# Substitutions in a nanobody against a Streptomyces DUF3077 protein

Target, a DUF3077 domain-containing protein from Streptomyces, or possibly one domain of it: MAGSFSPLFDPDRDGLGYIPPLDQAIERARETLAEKGSANLHDGDEMIRAAYGLAHVLASLLDALDADRAR

Starting binder, a 123-residue nanobody (VHH): QVQLQESGGGLVQPGGSLRLSCAASGFISKDDIMNWVRQAPGEGREWVSSIGLRYGTPYYADSVKGRFTIARDNVKNTLYLLMDSLKSDDTAVYYCARERWDSETGAYTPASWGQGTQVTVSS

The two are predicted to dock like this:
């Protein structure tokens, strides 16, 4: 079925719905990296959750950076 | 499920003050972040202020810094936004929004939104 695709991170499903301030977005990115940068490569579920968290925080960081540069 | 309900909006003159409240029903973790977000007609949502619940550290958008104060009453499970020196640009629907800390992903994710309360600043 053509509709059987589910992306890892979906802005409409998973996004905050607002753009966080840049300094908060940076802080969150550092927290996520510290928590998930050492995920066990041999634990598939742990790796998927880490990839989701990193994608989420990267998307938020880029949104905040884009908003800051447009000022 | 946590339900959030805003109140305290209204019509004020420029330079006036309002206090918004956000009452929460249900459990809110100290690891969560509570936010005020506003949306003016025909515009996107604009983040206004945040407070982390563990340490109570407040954050403010540059556009409201020095005029708005975020506060939490842990006993009443209520979030406040004290708005002073209001300007016409502050006219918007104000929402209370909760972000939940998800330790498995290491990210804050959206969890609860209120229904909003209208603030109108007009001369």

The site spans a target loop, G15 to P21, and helical surfaces running from D23 to K36 and from R49 to H56. At the start, binder N35, V37, W47, E99 and W113 surround target Y18, while CDR3 reaches across the helices. Numbering is sequential along each chain and follows no antibody scheme. All structures and outcomes here are a model's predictions, plausible but untested by experiment. Each design is built on the best so far, the incumbent, and compared with it.

## Design 1: G52R and T105F

Binder G52, in CDR2, has no steady contact with the target. T105, in CDR3, rests against target R49 and Y52. In this model, the pair appears to leave the nanobody better at binding.

Binder R52 forms salt bridges with target E27 and E31, despite the like charge of target R28 nearby, and F105 keeps the threonine's partners. Binder Y59 now meets target Q24, and binder W101 meets target E35. Charge pairing and a broader packing surface may both help, but their effects cannot be separated. Both substitutions carry forward.

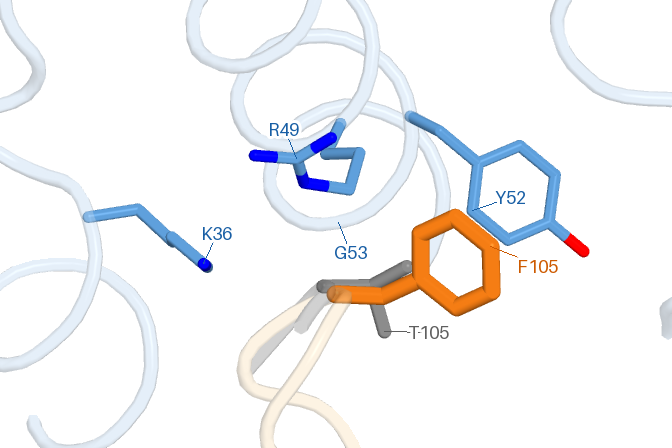
T105F, with the old side chain in gray, the new one in orange, and target K36, R49, Y52 and G53 in blue. Only one of the repeated predictions is pictured each time, with dashes for its possible hydrogen bonds; only those that persist from model to model count as bonds in the text.

## Design 2: S50L

Binder S50, in CDR2, hydrogen-bonds to target Q24. For the S50L variant, we'd expect binding to be stronger than the incumbent's.

Leucine packs against target Q24, which now hydrogen-bonds to binder R52 and Y59. Binder A97 also reaches target Y18. The likely advantage is that the glutamine gains a nonpolar neighbor while its amide still has polar partners. This design becomes the incumbent.

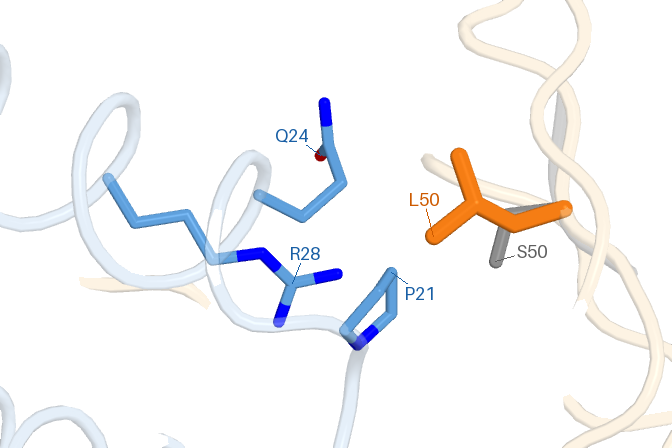
S50L beside target P21, Q24 and R28.

## Design 3: G106L

Binder G106, in CDR3, makes a backbone hydrogen bond to target T32. Relative to the incumbent, G106L is predicted to be detrimental to binding.

Leucine keeps that bond and touches target E35 and K36. However, binder S103 and E104 lose their backbone bonds to K36 while F105 gains one, and binder W101 leaves target E31. Making room for a side chain seems to shift the loop. Glycine stays.

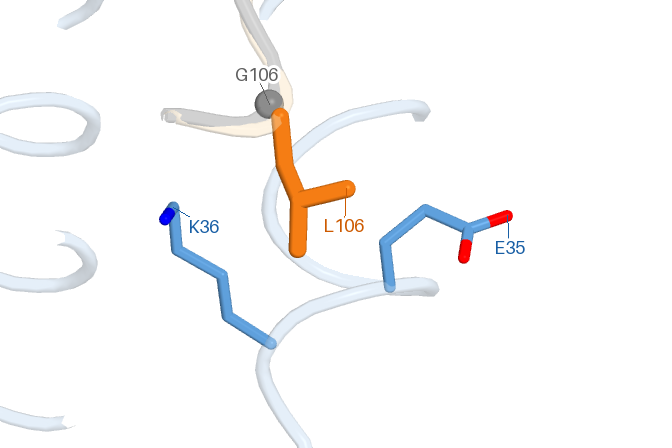
G106L beside target E35 and K36.

## Design 4: F105D

Binder F105 lies against target R49 and Y52. Against the incumbent, the F105D variant loses on predicted affinity.

Aspartate forms a salt bridge with target R49 and still touches target Y52, while binder A97 loses contact with target Y18. The new charge pair probably cannot repay the loss of the ring's surface and the cost of stripping water from a carboxylate. F105 is retained.

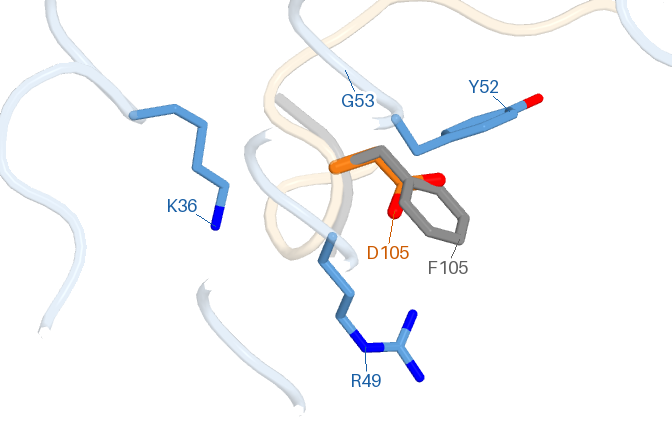
F105D with target K36, R49, Y52 and G53.

## Design 5: L50M and G106Y

Binder L50 touches target Q24, and the backbone of binder G106 bonds to target T32. Once both substitutions are made, the binder is expected to grip the target more loosely than the incumbent does.

Methionine keeps the Q24 contact. Tyrosine keeps the backbone bond and spreads over target E31, E35 and K36. Meanwhile, binder R52 loses its salt bridge to target E31 and its packing against E27, and binder Y59 leaves target D23. The tyrosine may crowd the acidic patch, though methionine could share the blame. Neither is kept.

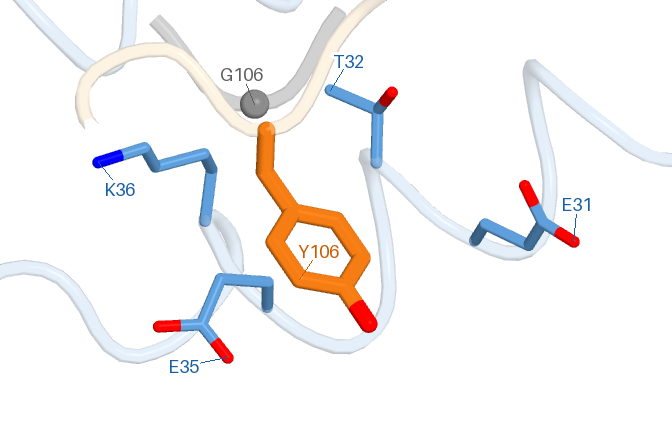
G106Y with target E31, T32, E35 and K36.

## Design 6: G106H

Histidine replaces binder G106, whose contact is the backbone bond to target T32. The prediction for this variant is that it binds the target worse.

The bond survives, and histidine packs against target E35 and K36, hydrogen-bonding to the lysine. Binder W101, however, comes away from target E31 and E35, and binder A97 from target Y18. Leucine, tyrosine and histidine all add local contacts while others disappear, which suggests that bulk here disturbs the surrounding fit. The incumbent stands.

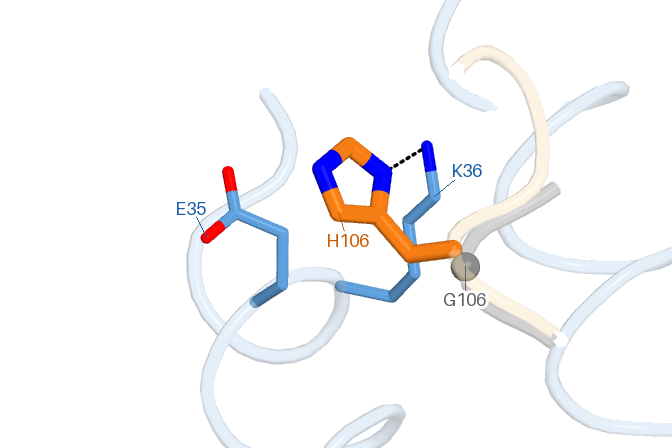
G106H beside target E35 and K36.

## Design 7: R52Q

Binder R52 hydrogen-bonds to target Q24 and pairs with target E27 and E31, close to R28. In this model, R52Q appears to leave binding no better or worse.

Glutamine only grazes target Q24, and binder Y59 loses its hydrogen bonds to target Q24 and E27. Binder L50 gains contact with target P21. Relief from repulsion by R28 may offset some losses, but the contacts do not really explain the tie. Arginine stays.

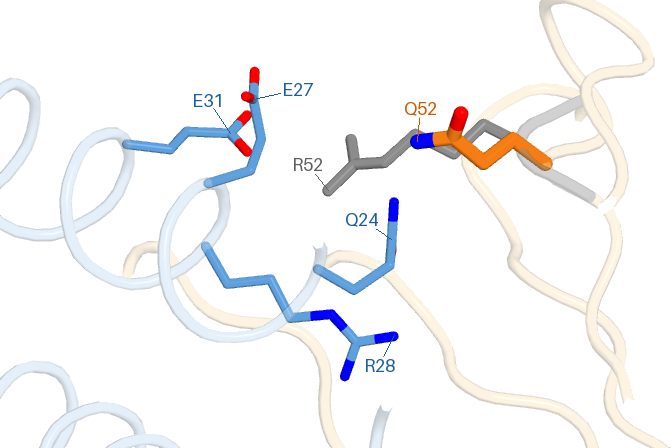
R52Q with target Q24, E27, R28 and E31.

## Design 8: R52F

Phenylalanine replaces binder R52, the polar partner of target Q24, E27 and E31. We'd expect this variant's binding to be weaker than the incumbent's.

The ring rests on target Q24 but replaces none of the polar bonds, and binder Y59 loses its contact with target D23 and its hydrogen bond to E27. A hydrophobic ring is probably a poor match for such a charged patch. The substitution is dropped.

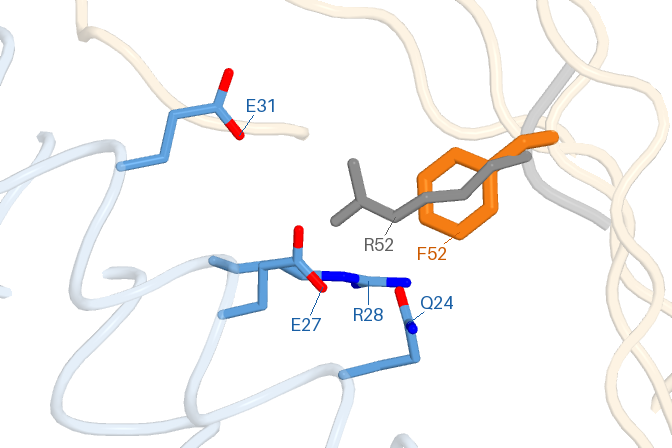
R52F with target Q24, E27, R28 and E31.

## Design 9: E104L

In the incumbent, CDR3 residue E104 makes a backbone hydrogen bond to target K36 and leans on target R49. E104L is likely neutral for binding, as modelled.

Leucine preserves both contacts. Neither requires a carboxylate, which plausibly explains why the charge is dispensable. With no gain, the incumbent keeps E104.

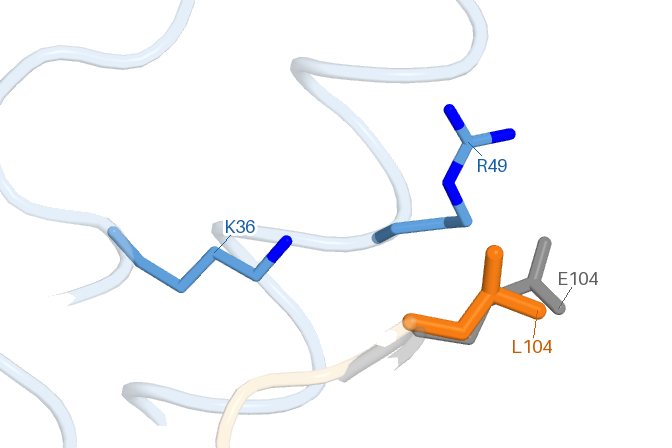
E104L beside target K36 and R49.

## Design 10: R52K

Lysine replaces binder R52, which bonds to target Q24 and bridges to both E27 and E31. The variant ties with the incumbent on predicted affinity.

Lysine keeps the hydrogen bond to target Q24 and the salt bridge to E27, but not the one to E31. Binder Y59 loses its hydrogen bonds to target Q24 and E27. Together with the glutamine result, this suggests that a long polar side chain is enough in this background. R52 remains.

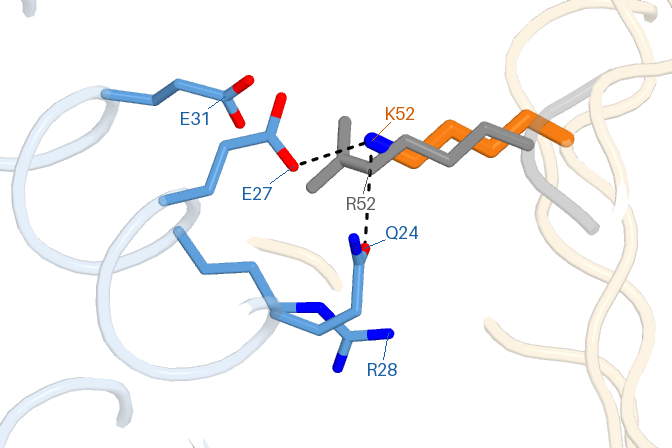
R52K with target Q24, E27, R28 and E31.

## Design 11: L50D

Binder L50 sits against target Q24. With L50D in place, the modelled grip on the target is looser than the incumbent's.

Aspartate hydrogen-bonds to Q24, as the original serine does, while binder R52 loses its own bond to Q24 and its packing against target E27. Both small polar residues trail leucine, so position 50 seems to serve best by packing and leaving the hydrogen bonds to its neighbors. Leucine stays.

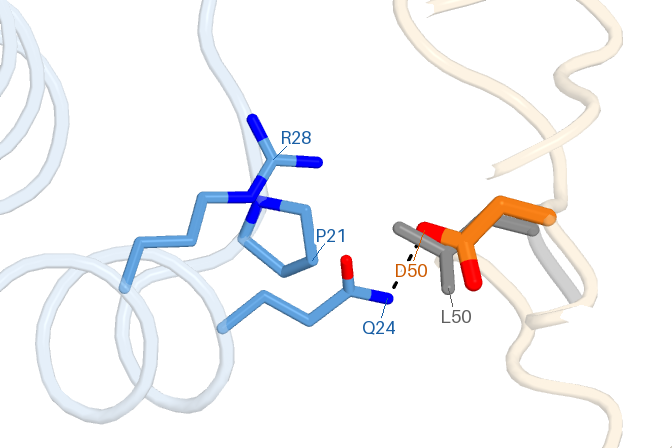
L50D beside target P21, Q24 and R28.

## Design 12: E99R and Y108L

Both positions are in CDR3. Binder E99 touches target L16, packs against and hydrogen-bonds to target Y18, and forms a salt bridge with target R28. Binder Y108 lies against the same arginine and makes a backbone bond to target H56. The computed verdict is that this variant binds far worse.

The model finds no reliable placement for the binder, so new contacts cannot be read. E99R would put a positive charge beside target R28, and Y108L removes the ring that packs against it. Either or both could be responsible, and neither is kept.

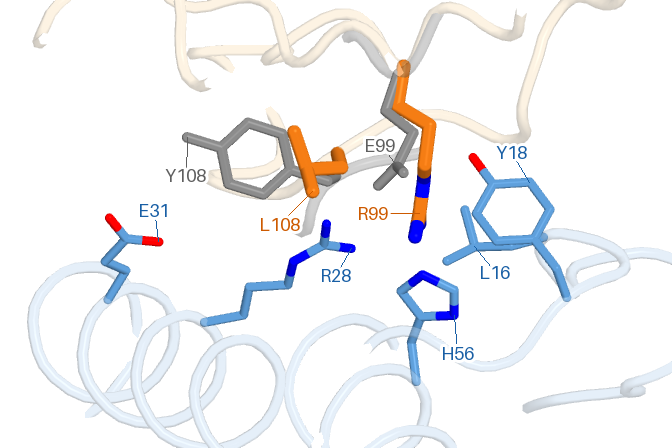
E99R and Y108L, laid onto the incumbent's pose, with target L16, Y18, R28, E31 and H56.

## Design 13: N35V and F105L

Binder N35, in CDR1, packs against target Y18 and hydrogen-bonds to it. Binder F105 contacts target R49 and Y52. Relative to the incumbent, the pair is predicted to be neutral for binding.

Valine touches Y18 without the hydrogen bond, and leucine keeps only target Y52. Binder L50 and W113 gain contacts with target P21 and G17, respectively. Nonpolar packing may suffice at both positions, though opposing effects could also cancel. The incumbent is unchanged.

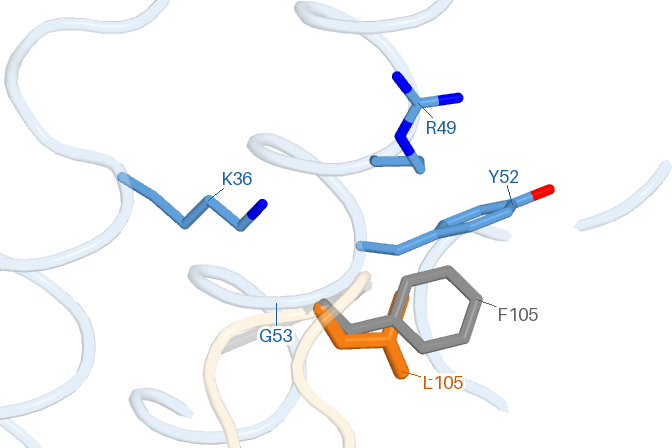
F105L with target K36, R49, Y52 and G53.

## Design 14: F105G

Glycine replaces binder F105, the ring against target R49 and Y52. The variant loses heavily to the incumbent on predicted affinity.

No trustworthy bound arrangement emerges. Glycine removes the packing surface and probably makes CDR3 more flexible, and either could explain a larger penalty than aspartate's. F105 stays.

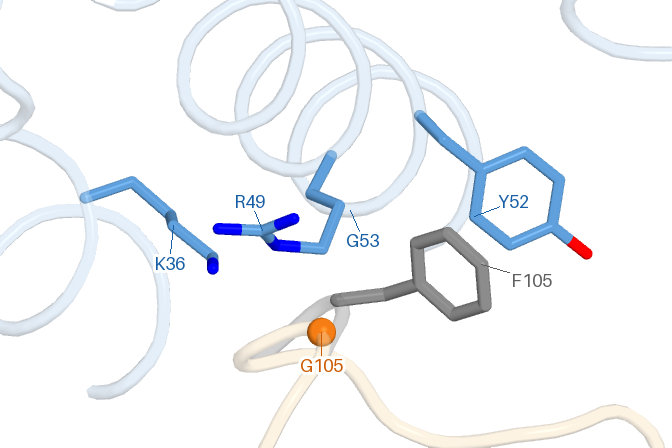
F105G with target K36, R49, Y52 and G53.

## Design 15: A107F

Binder A107, in CDR3, touches target H56. Once A107F is made, the binder is expected to hold the target more tightly than the incumbent does.

The ring packs against both target H56 and G53. A glycine in a helix leaves an open patch of surface, which phenylalanine plausibly covers. Binder W47 gains contact with target P20, and binder W101 gains a hydrogen bond to target E35, although binder Y108 loses its backbone bond to H56. A107F joins G52R, T105F and S50L in the incumbent.

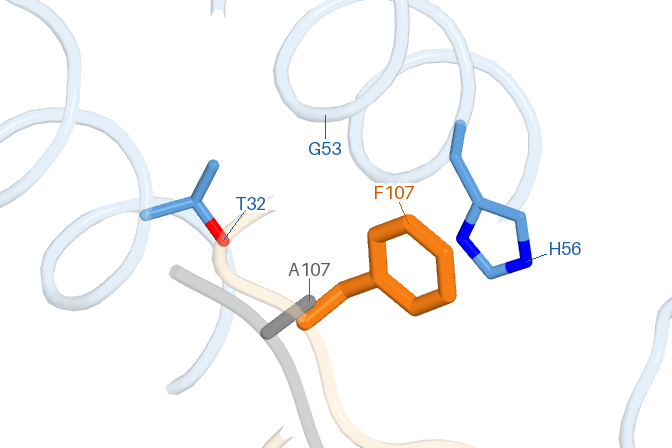
A107F with target T32, G53 and H56.

## Design 16: W101E and F105W

Binder W101, in CDR3, lies across target E31 and E35 and hydrogen-bonds to the latter. Binder F105 meets target R49 and Y52. For this variant, we'd expect binding to be much weaker than the incumbent's.

E101 places a negative charge near target E35, whereas W105 keeps both of phenylalanine's partners. Binder S103 also loses its backbone bond to target K36. Repulsion and lost packing at 101 offer the simplest explanation, but neither substitution is tested alone. Both are discarded.

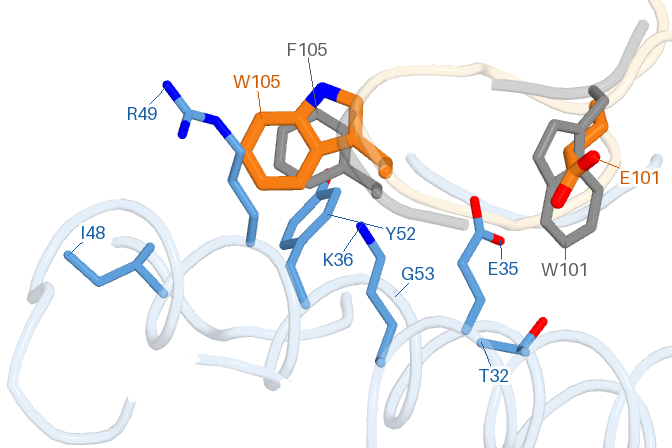
W101E and F105W with target residues including E35, K36, R49 and Y52.

## Design 17: R52M

In the incumbent, binder R52 still bonds to target Q24 and pairs with target E27 and E31. By the model's estimate, R52M is likely detrimental to binding.

Methionine only brushes target Q24 and E27. Hydrogen bonds from binder Y59 to target Q24 and from binder W101 to target E35 also disappear. As with phenylalanine, size without polarity appears insufficient here. Arginine is retained.

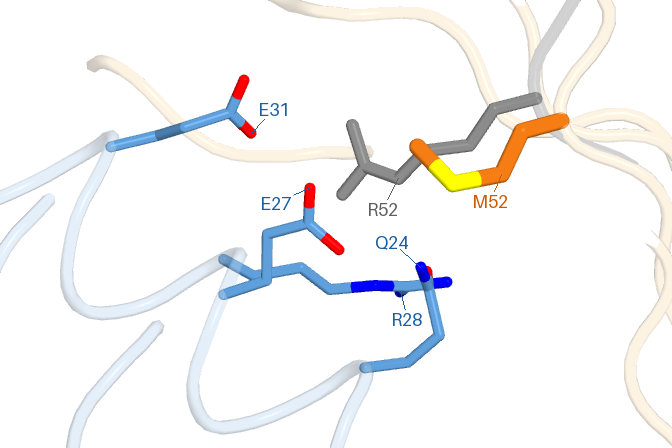
R52M with target Q24, E27, R28 and E31.

## Design 18: R52Q in the F107 background

Glutamine again replaces binder R52 opposite target Q24, E27 and E31, now with binder F107 present. Against this incumbent, the variant loses on computed affinity.

Glutamine hydrogen-bonds to target E27 but cannot form salt bridges. Binder W47 leaves target P20, and binder Y59 and S103 lose their bonds to target Q24 and K36, respectively. The same substitution ties in design 7, so its cost seems to depend on background. Perhaps arginine supports the fit gained with F107, which includes the P20 contact. R52 stays.

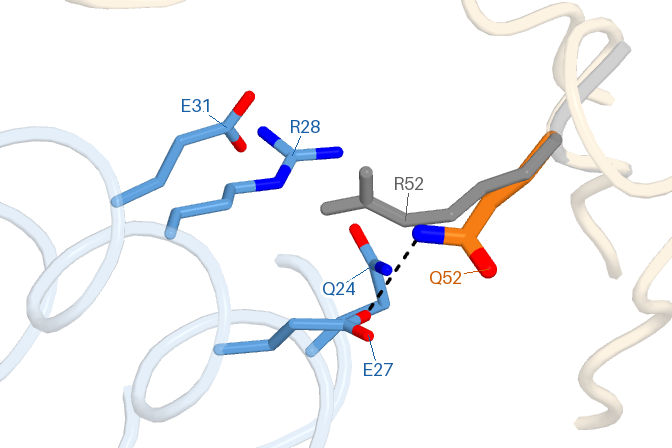
R52Q beside target Q24, E27, R28 and E31.

## Design 19: Y108N

Binder Y108 lies against target R28. With Y108N, the predicted grip is far looser than the incumbent's.

Asparagine makes only glancing contact with target L16, R28 and E31. Binder E99 stops packing against target Y18, and binder W101 loses its hydrogen bond to target E35. The tyrosine ring probably both covers the arginine and braces the surrounding loop. Y108 is kept.

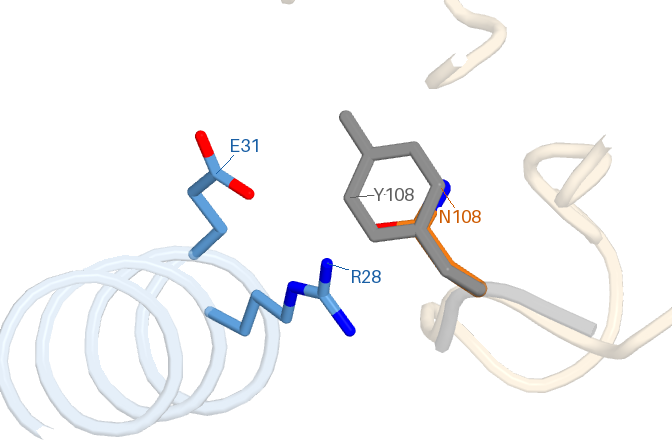
Y108N beside target R28 and E31.

## The final design

The overall best is design 15, carrying S50L, G52R, T105F and A107F. It is predicted to bind far better than the starting nanobody, with moderate confidence in the modelled interface.

Final sequence: QVQLQESGGGLVQPGGSLRLSCAASGFISKDDIMNWVRQAPGEGREWVSLIRLRYGTPYYADSVKGRFTIARDNVKNTLYLLMDSLKSDDTAVYYCARERWDSEFGFYTPASWGQGTQVTVSS

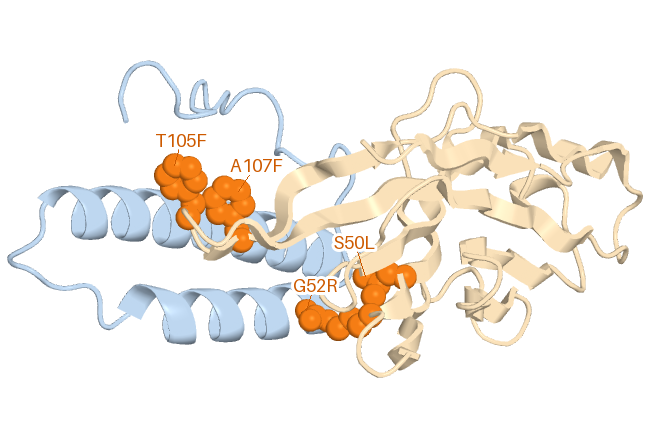
The whole final complex, with the target in pale blue, the binder in pale orange, and side chains that differ from the start as orange spheres.

## What this target wants from a binder

The predictions favor a binder that encloses target Y18, here with N35, V37, W47, A97, E99 and W113, and meets target R28 with an acid at 99 and an aromatic ring at 108. The evidence for Y108 is direct, whereas E99 is changed only in a pair.

In CDR2, they favor leucine at 50 against target Q24 and a long polar side chain at 52 facing target E27 and E31. Arginine is the best-supported choice. Lysine ties in the background tested, and glutamine ties only before F107 is added.

In CDR3, they favor phenylalanine at 107 over target G53 and H56, glycine at 106, and a sizeable hydrophobic residue at 105 against target Y52. Binder W101 is worth keeping beside target E31 and E35, while position 104 accepts either glutamate or leucine.

The predictions argue against small polar residues at 50, nonpolar ones at 52, glycine or aspartate at 105, bulk at 106 and asparagine at 108. Paired substitutions also caution, less directly, against a positive charge at 99 or a negative one at 101, where each would face a like charge on the target.